# Reading changes in a minibinder against a Bacillota nucleotide kinase

The target is a nucleotide kinase from Bacillota, or possibly one domain of it.

Target sequence: MHIFLTGEIQVGKSTIVDKALALCQVTYAGFRTYFGPDRGSPNRRLYLAAASGEKVYQEENSVVHFSENSPPQVFTERFDGYGAELVRCAGNQAQLIVMDECGSLEREALVFQQEILAAIEGPVPILGVIKQASSGWTDRIRCHPKVKLVSVCRENRDALPHIIALYLQQCL

Starting binder, 73 residues: QDYKEELKKLIKKIFGKNSKEAKTLMKPADSAKDEDSLHVILEFAVAIAEKEIKKNGKGKKELKLLKELLKKQ

Folding the sequences together gives this model.
């Protein structure tokens, strides 16, 4: 069973992932995305890196550059290169694949998407996050028979890290 | 309504009322305000119970009832 969290912006989906991983002793690989020190700026950058590594804020792992008066600049080749490599190798490296976050920004990154969908068909369980306001290629994740979509809300978010950790400890 | 109370009863029978599993699942199950929230707890309960029963061989009847409850949702 693959677990994918969804829910409103700022409900705490990535925090649930981090807390669940901290509560259990499984090895994990895969990717995560995050903003840097510039997160409050209209010109902020979104970064992509290994899920189990330190957060790095380098031009080379910047996958989206937001601009005040322009559509976001998406570095599709960085999703398809470094991002796809992180996904492709994850199942051979760990008991669990982390995918935080899948959304619309990588809609043109066909190699990255293909690796994610191939990992979903594979034997290694996934703990992921899907941006609620995304559609298209992410619907292939939501509708996949191996995927359990978990809606996060204020009522369940404090319990979910413990439930997920219990599941991972028992079912991996 | 019935589903919530049946879920809580089965969790206690499968895991024991003082188990880590029951303590983790019971409050969220009791607090669930809609069928979607309850369904999430029910699906995790089934997954965890399957693994527990595979280890110790106890609770197969209760697991079957839990799965039947999941189908009714």
């Amino acid at each position: 069973m693959h677990i994918f969290l969804t829910g409103e912006i700022q409900v705490g989906k990535s925090t649930i992932v981090d807390k669940a991983l901290a509560l259990c002793q499984v090895t994990y690989a895969g990717f995560r995305t995050y903003f840097g020190p510039d997160r409050g700026s209209p010109n902020r950058r979104l970064y992509l890196a290994a899920a189990s590594g330190e957060k790095v804020y380098q031009e080379e792992n910047s996958v989206v550059h937001f601009s005040e008066n322009s559509p976001p600049q998406v570095f599709t080749e960085r999703f398809d290169g470094y991002g796809a490599e992180l996904v492709r190798c994850a199942g051979n490296q760990a008991q669990l694949i982390v995918m935080d976050e899948c959304g619309s920004l990588e809609r043109e990154a066909l190699v990255f998407q293909q690796e994610i969908l191939a990992a979903i068909e594979g034997p290694v369980p996934i703990l992921g996050v899907i941006k609620q306001a995304s559609s298209g290629w992410t619907d292939r994740i939501r509708c996949h028979p191996k995927v359990k979509l978990v809606s996060v809300c204020r009522e369940n978010r404090d319990a979910l890290p413990h439930i997920i950790a219990l599941y991972l400890q028992q079912c991996l | 309504q019935d589903y919530k109370e049946e879920l809580k009863k089965l969790i206690k029978k499968i895991f024991g009322k003082n188990s880590k599993e029951a303590k983790t699942l019971m409050k969220p199950a009791d607090s669930a305000k809609d069928e979607d929230s309850l369904h999430v707890i029910l699906e995790f309960a089934v997954a965890i119970a399957e693994k527990e029963i595979k280890k110790n061989g106890k609770g197969k009847k209760e697991l079957k009832l839990l799965k039947e409850l999941l189908k009714k949702q």

The site comprises the target's final helix (A159 to C171), strand residues I3 and K148 to S151, the terminal M1, and a loop carrying E155 and N156. The binder faces it with helices 2 and 3 and the loop between them.

All structures and outcomes here are a prediction model's reading of the interface, not laboratory measurements. Each candidate changes the binder and is compared with the template, the best design so far.

## Candidate 1

What does S31→G do in binder helix 2?

Prediction: The calculation is indifferent, and the template stays. Neither serine nor glycine keeps steady contact with the target, so removing this side chain appears to cost the interface nothing.

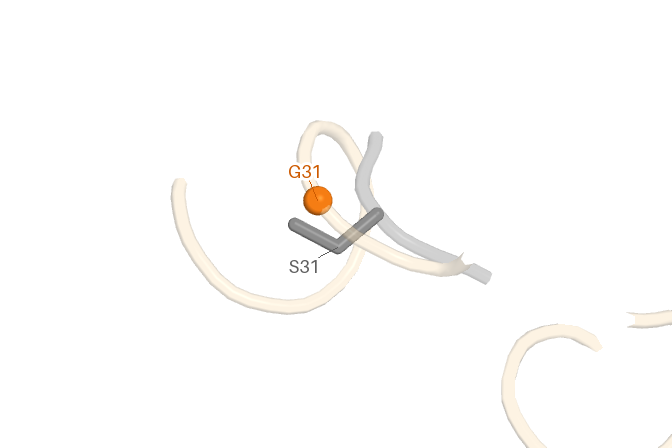
S31→G with no target residue near enough to draw; close-ups show old side chains gray, new ones orange and target residues blue. Here and below, any dashes link polar atoms that lie close in one sampled model; the text follows the consensus of the predictions, so the two can differ.

## Candidate 2

How does E21→H fare in helix 2?

Prediction: It is disfavored by the calculation and dropped. Histidine, like glutamate, rests against the target's L166 and hydrogen-bonds to its Q170. The contacts do not explain the loss.

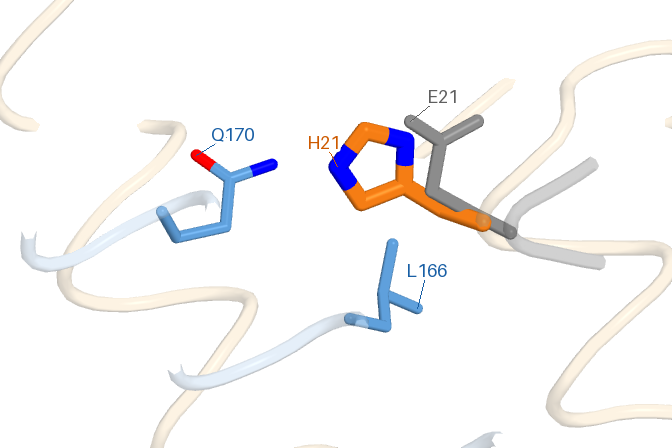
E21→H beside target L166 and Q170.

## Candidate 3

What follows from E21→L in helix 2 with A47→L in helix 3?

Prediction: Modelled binding is about the same, so neither is kept. L21 still meets target L166 but cannot hydrogen-bond to Q170. The larger L47 reaches beyond target Y167 to M1 and K148, and binder K51 also meets Y167. However, binder T24 and L25 lose target I163, and binder K33 loses target E155. Gains and losses may cancel.

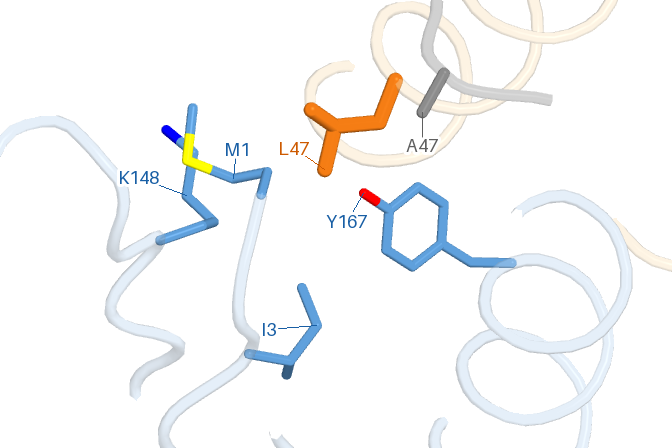
A47→L with target M1, I3, K148 and Y167.

## Candidate 4

What happens with T24→S in helix 2, plus V40→T and F44→L in helix 3?

Prediction: The set is strongly disfavored and discarded. The model cannot place this binder reliably. In the template, T24 lies against target H162, I163 and L166, V40 grazes target V150, and F44 nestles among target I3, V150, I163, I164 and Y167. Each change removes nonpolar surface, a plausible cause, though none can be singled out.

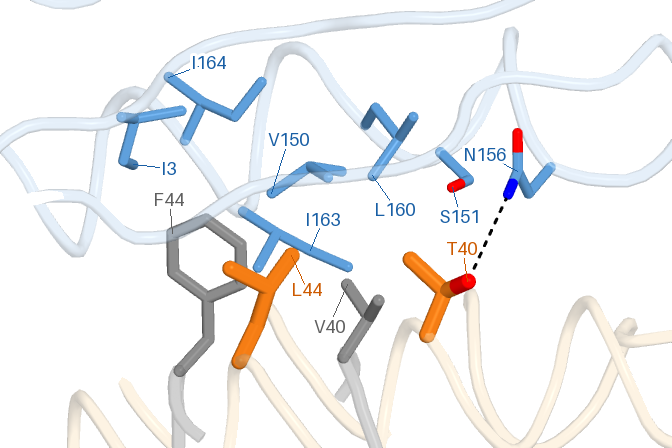
F44→L and V40→T with target residues including I3, V150, I163 and I164.

## Candidate 5

How about P28→L in helix 2, with F44→L and I48→Y in helix 3?

Prediction: This combination is predicted to diminish binding sharply, and the template stands. Again, no dependable binding arrangement emerges. P28 had touched target A159 and I163, and I48 had covered target L166 and Y167. Enlarging both while shrinking F44 may spoil the fit along the target helix.

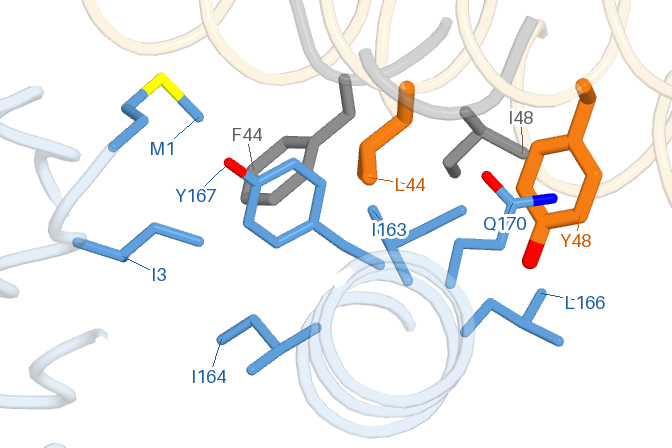
F44→L and I48→Y with target residues including I163, L166, Y167 and Q170.

## Candidate 6

What comes of E21→Q in helix 2 with S37→T in helix 3?

Prediction: The pair is favored and becomes the template. Q21 stays against target L166, although both it and binder K55 lack the earlier hydrogen bonds to target Q170. Where serine had no lasting contact, T37 meets target E155 and N156, and binder V40 settles against target V150. Threonine's extra methyl group may help seat this end of the helix, but the changes are not tested separately.

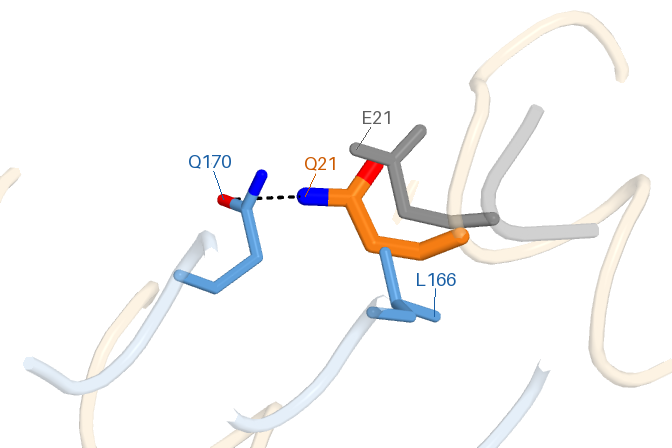
E21→Q near target L166 and Q170.

## Candidate 7

What does F44→L do alone in helix 3?

Prediction: The calculation disfavors it, so F44 stays. Leucine retains target I163 but loses I3, V150, I164 and Y167. Binder V40 also loses target V150, while binder K51 trades target C171 for Y167. Although nonpolar, leucine seems too small to span the patch that the phenyl ring covers.

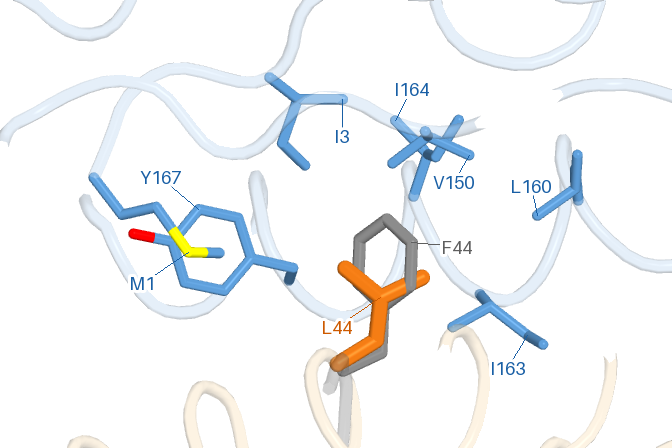
F44→L among target residues including I3, V150, I163, I164 and Y167.

## Candidate 8

How does K33→Q in the binder's loop compare?

Prediction: Little changes in the calculation, and K33 is retained. Glutamine gives up lysine's packing against target E155 but preserves the hydrogen bond from the binder's backbone to that residue. The positive charge appears dispensable, even beside an acidic partner.

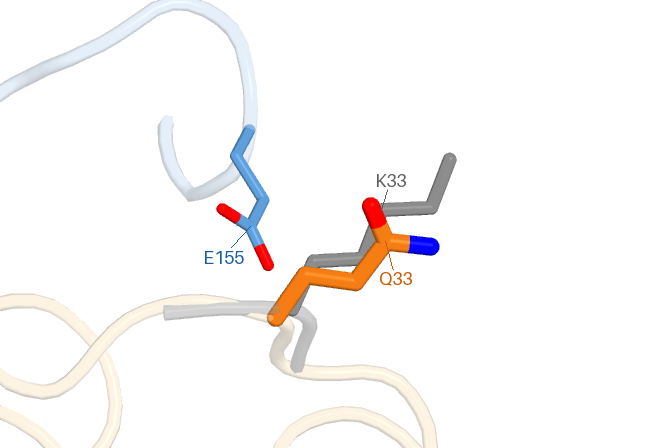
K33→Q next to target E155.

## Candidate 9

And K33→S at the same loop position?

Prediction: The result is neutral, leaving the template as it is. Serine keeps the backbone bond to target E155 and replaces lysine's packing with a side-chain hydrogen bond. Lysine, glutamine and serine fare alike, suggesting that the backbone matters more here than the side chain.

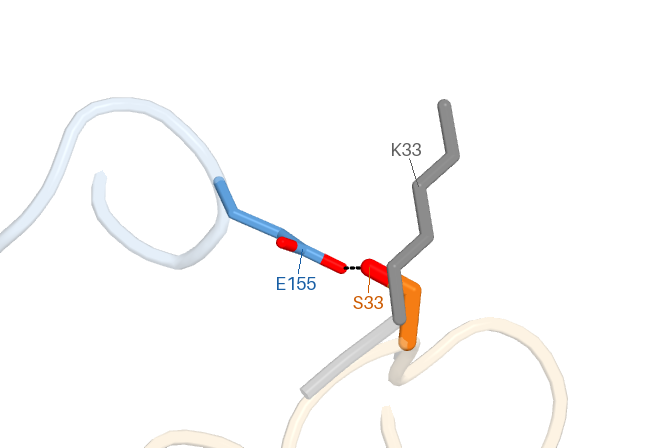
K33→S next to target E155.

## Candidate 10

What results from Q21→P in helix 2, with I41→V and F44→K in helix 3?

Prediction: The trio is heavily disfavored and set aside. The binder adopts a different pose, with K44 hydrogen-bonding to target N69, outside the original site. P21 loses target L166, and V41 loses isoleucine's faint contact with target I163. A charge is ill suited to the nonpolar patch beneath position 44, and proline can distort a helix, so either could contribute.

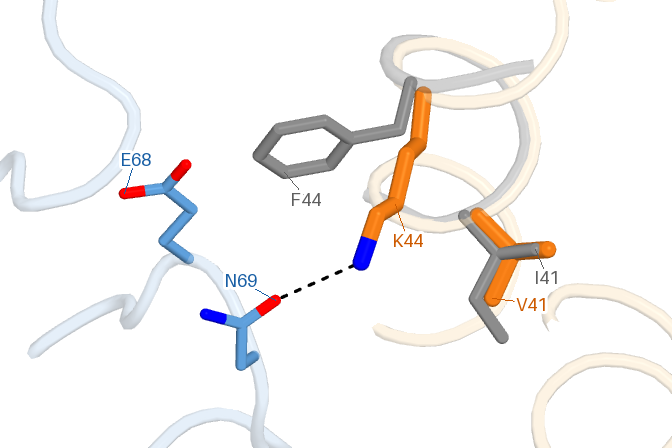
F44→K and I41→V with target E68 and N69, the old binder laid onto the new pose.

## Candidate 11

What is the effect of F44→H alone in helix 3?

Prediction: It is predicted to diminish binding greatly and is not adopted. The model finds no convincing placement for the binder. Histidine is aromatic, but smaller and more polar than phenylalanine. Together with the leucine result, this suggests that the patch around target I3, V150 and I164 needs both bulk and nonpolar character.

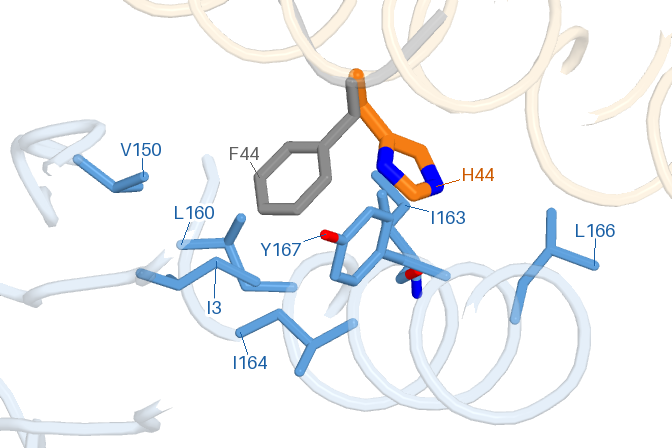
F44→H laid onto the template's pose, among target residues including I3, V150, I163, I164 and Y167.

## Candidate 12

How does K51→I fare in helix 3?

Prediction: This change is predicted to boost binding and enters the template. Lysine touched only target C171, whereas isoleucine lies against Y167, Q170 and C171. Binder K55 also gains a hydrogen bond to the backbone of target Q170. A branched nonpolar side chain probably covers the end of the target helix better than a flexible, charged one.

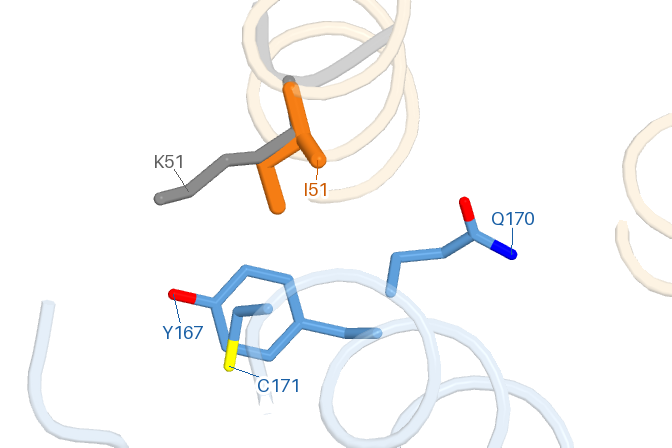
K51→I with target Y167, Q170 and C171.

## Candidate 13

What does D34→S do in the binder's loop?

Prediction: The calculation favors it, and S34 is carried forward. Aspartate placed a negative charge close to the target's negative E155, while neutral serine hydrogen-bonds to it. Binder T37 also gains packing and a hydrogen bond with E155, although binder K55 loses its bond to target Q170. Replacing repulsion with hydrogen bonding likely explains the gain.

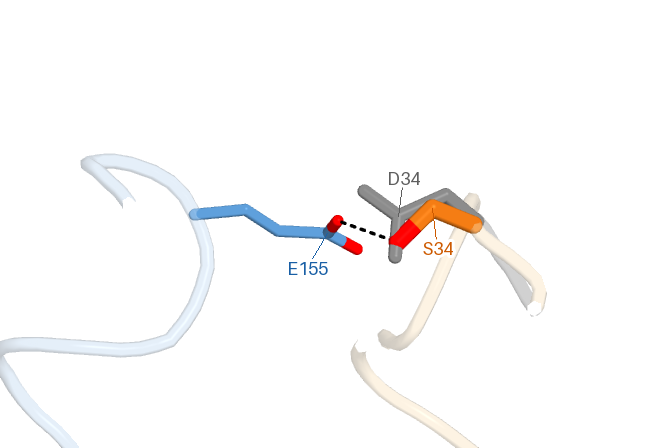
D34→S beside target E155.

## Candidate 14

What follows from L7→F in helix 1, with D36→I and I41→Y in helix 3?

Prediction: Together they are favored, and all join the template. Position 7 has no stable target contact before or after. I36 brushes target S151, where aspartate had no steady partner. Isoleucine at 41 only skimmed target I163, but tyrosine spreads across N156, A159 and I163. Binder T37 adds a hydrogen bond to target N156. The broad ring is a plausible contributor, though no candidate isolates it.

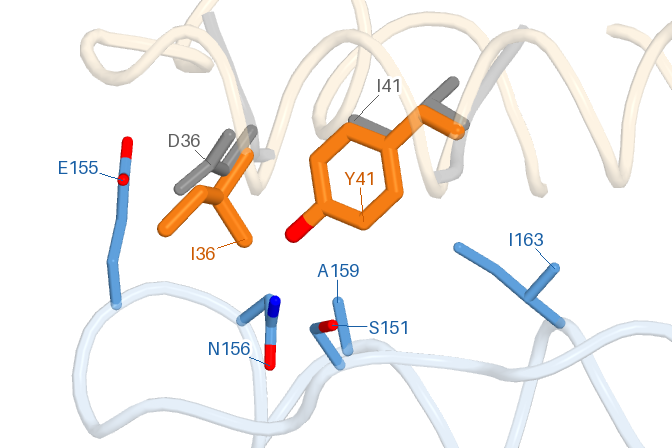
I41→Y and D36→I with target S151, E155, N156, A159 and I163.

## Candidate 15

How do V40→T and I48→V perform in helix 3?

Prediction: The pair is predicted to diminish binding, and the template is unchanged. Valine at 40 sat against target V150, whereas polar threonine only grazes V150 and L160. Binder T37 loses both its packing and its hydrogen bond with target N156. V48 keeps target L166 and Y167 and adds Q170, and binder L25 gains target L166. Loosening near the target loop may outweigh these additions, but either change could be responsible.

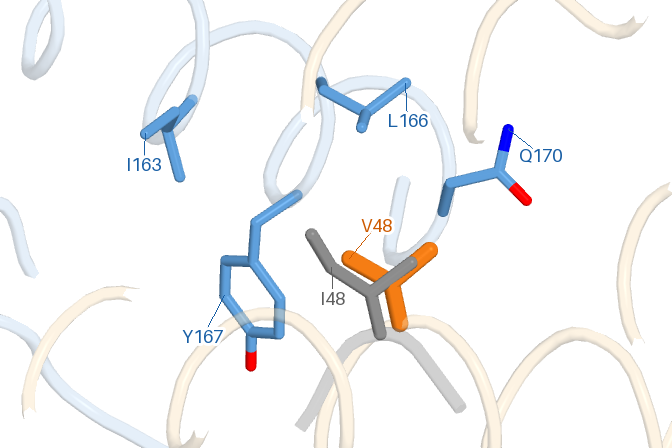
I48→V with target I163, L166, Y167 and Q170.

## Candidate 16

What does K20→V do in helix 2?

Prediction: The calculation rates it about level with the template, so K20 stays. Lysine leans on target L166 and hydrogen-bonds to target Q169, while valine merely skims L166. These contacts at the edge of the site appear to add little.

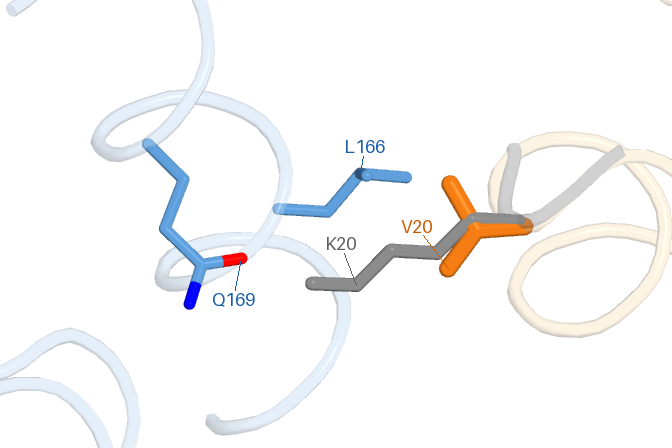
K20→V near target L166 and Q169.

## The resulting design

Candidate 14 is the best overall. It carries L7→F, E21→Q, D34→S, D36→I, S37→T, I41→Y and K51→I, and the calculation favors it by a wide margin over the start. Its interface is predicted with confidence, and in this model binder Q21 does hydrogen-bond to target Q170.

Final sequence: QDYKEEFKKLIKKIFGKNSKQAKTLMKPADSAKSEITLHVYLEFAVAIAEIEIKKNGKGKKELKLLKELLKKQ

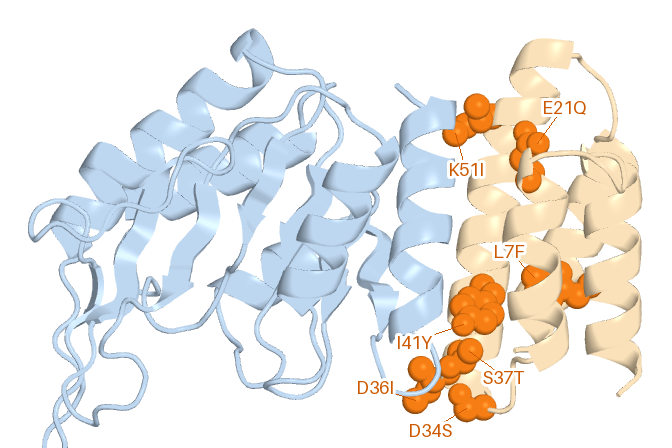
The final complex, with the target pale blue, the binder pale orange and side chains that differ from the start as orange spheres.

## What this target wants

The predictions favor a large, nonpolar ring at binder position 44, covering target I3, V150, L160, I163, I164 and Y167. Around it, binder T24, L25, P28, A47 and I48 line the target helix, and V40 meets the strand. Branched, nonpolar isoleucine is preferred to lysine at 51. Tyrosine at 41 is favored in combination with other changes.

At the target's E155 and N156 loop, the predictions favor small, neutral hydrogen-bonding side chains: serine at binder position 34 and, with less direct evidence, threonine at 37. Binder positions 20, 31 and 33 tolerate the substitutions tried.

The calculation disfavors smaller or polar replacements for binder F44, histidine at 21, and a negative charge at 34 beside target E155. Threonine at 40 also warrants caution, though it appears only alongside other changes.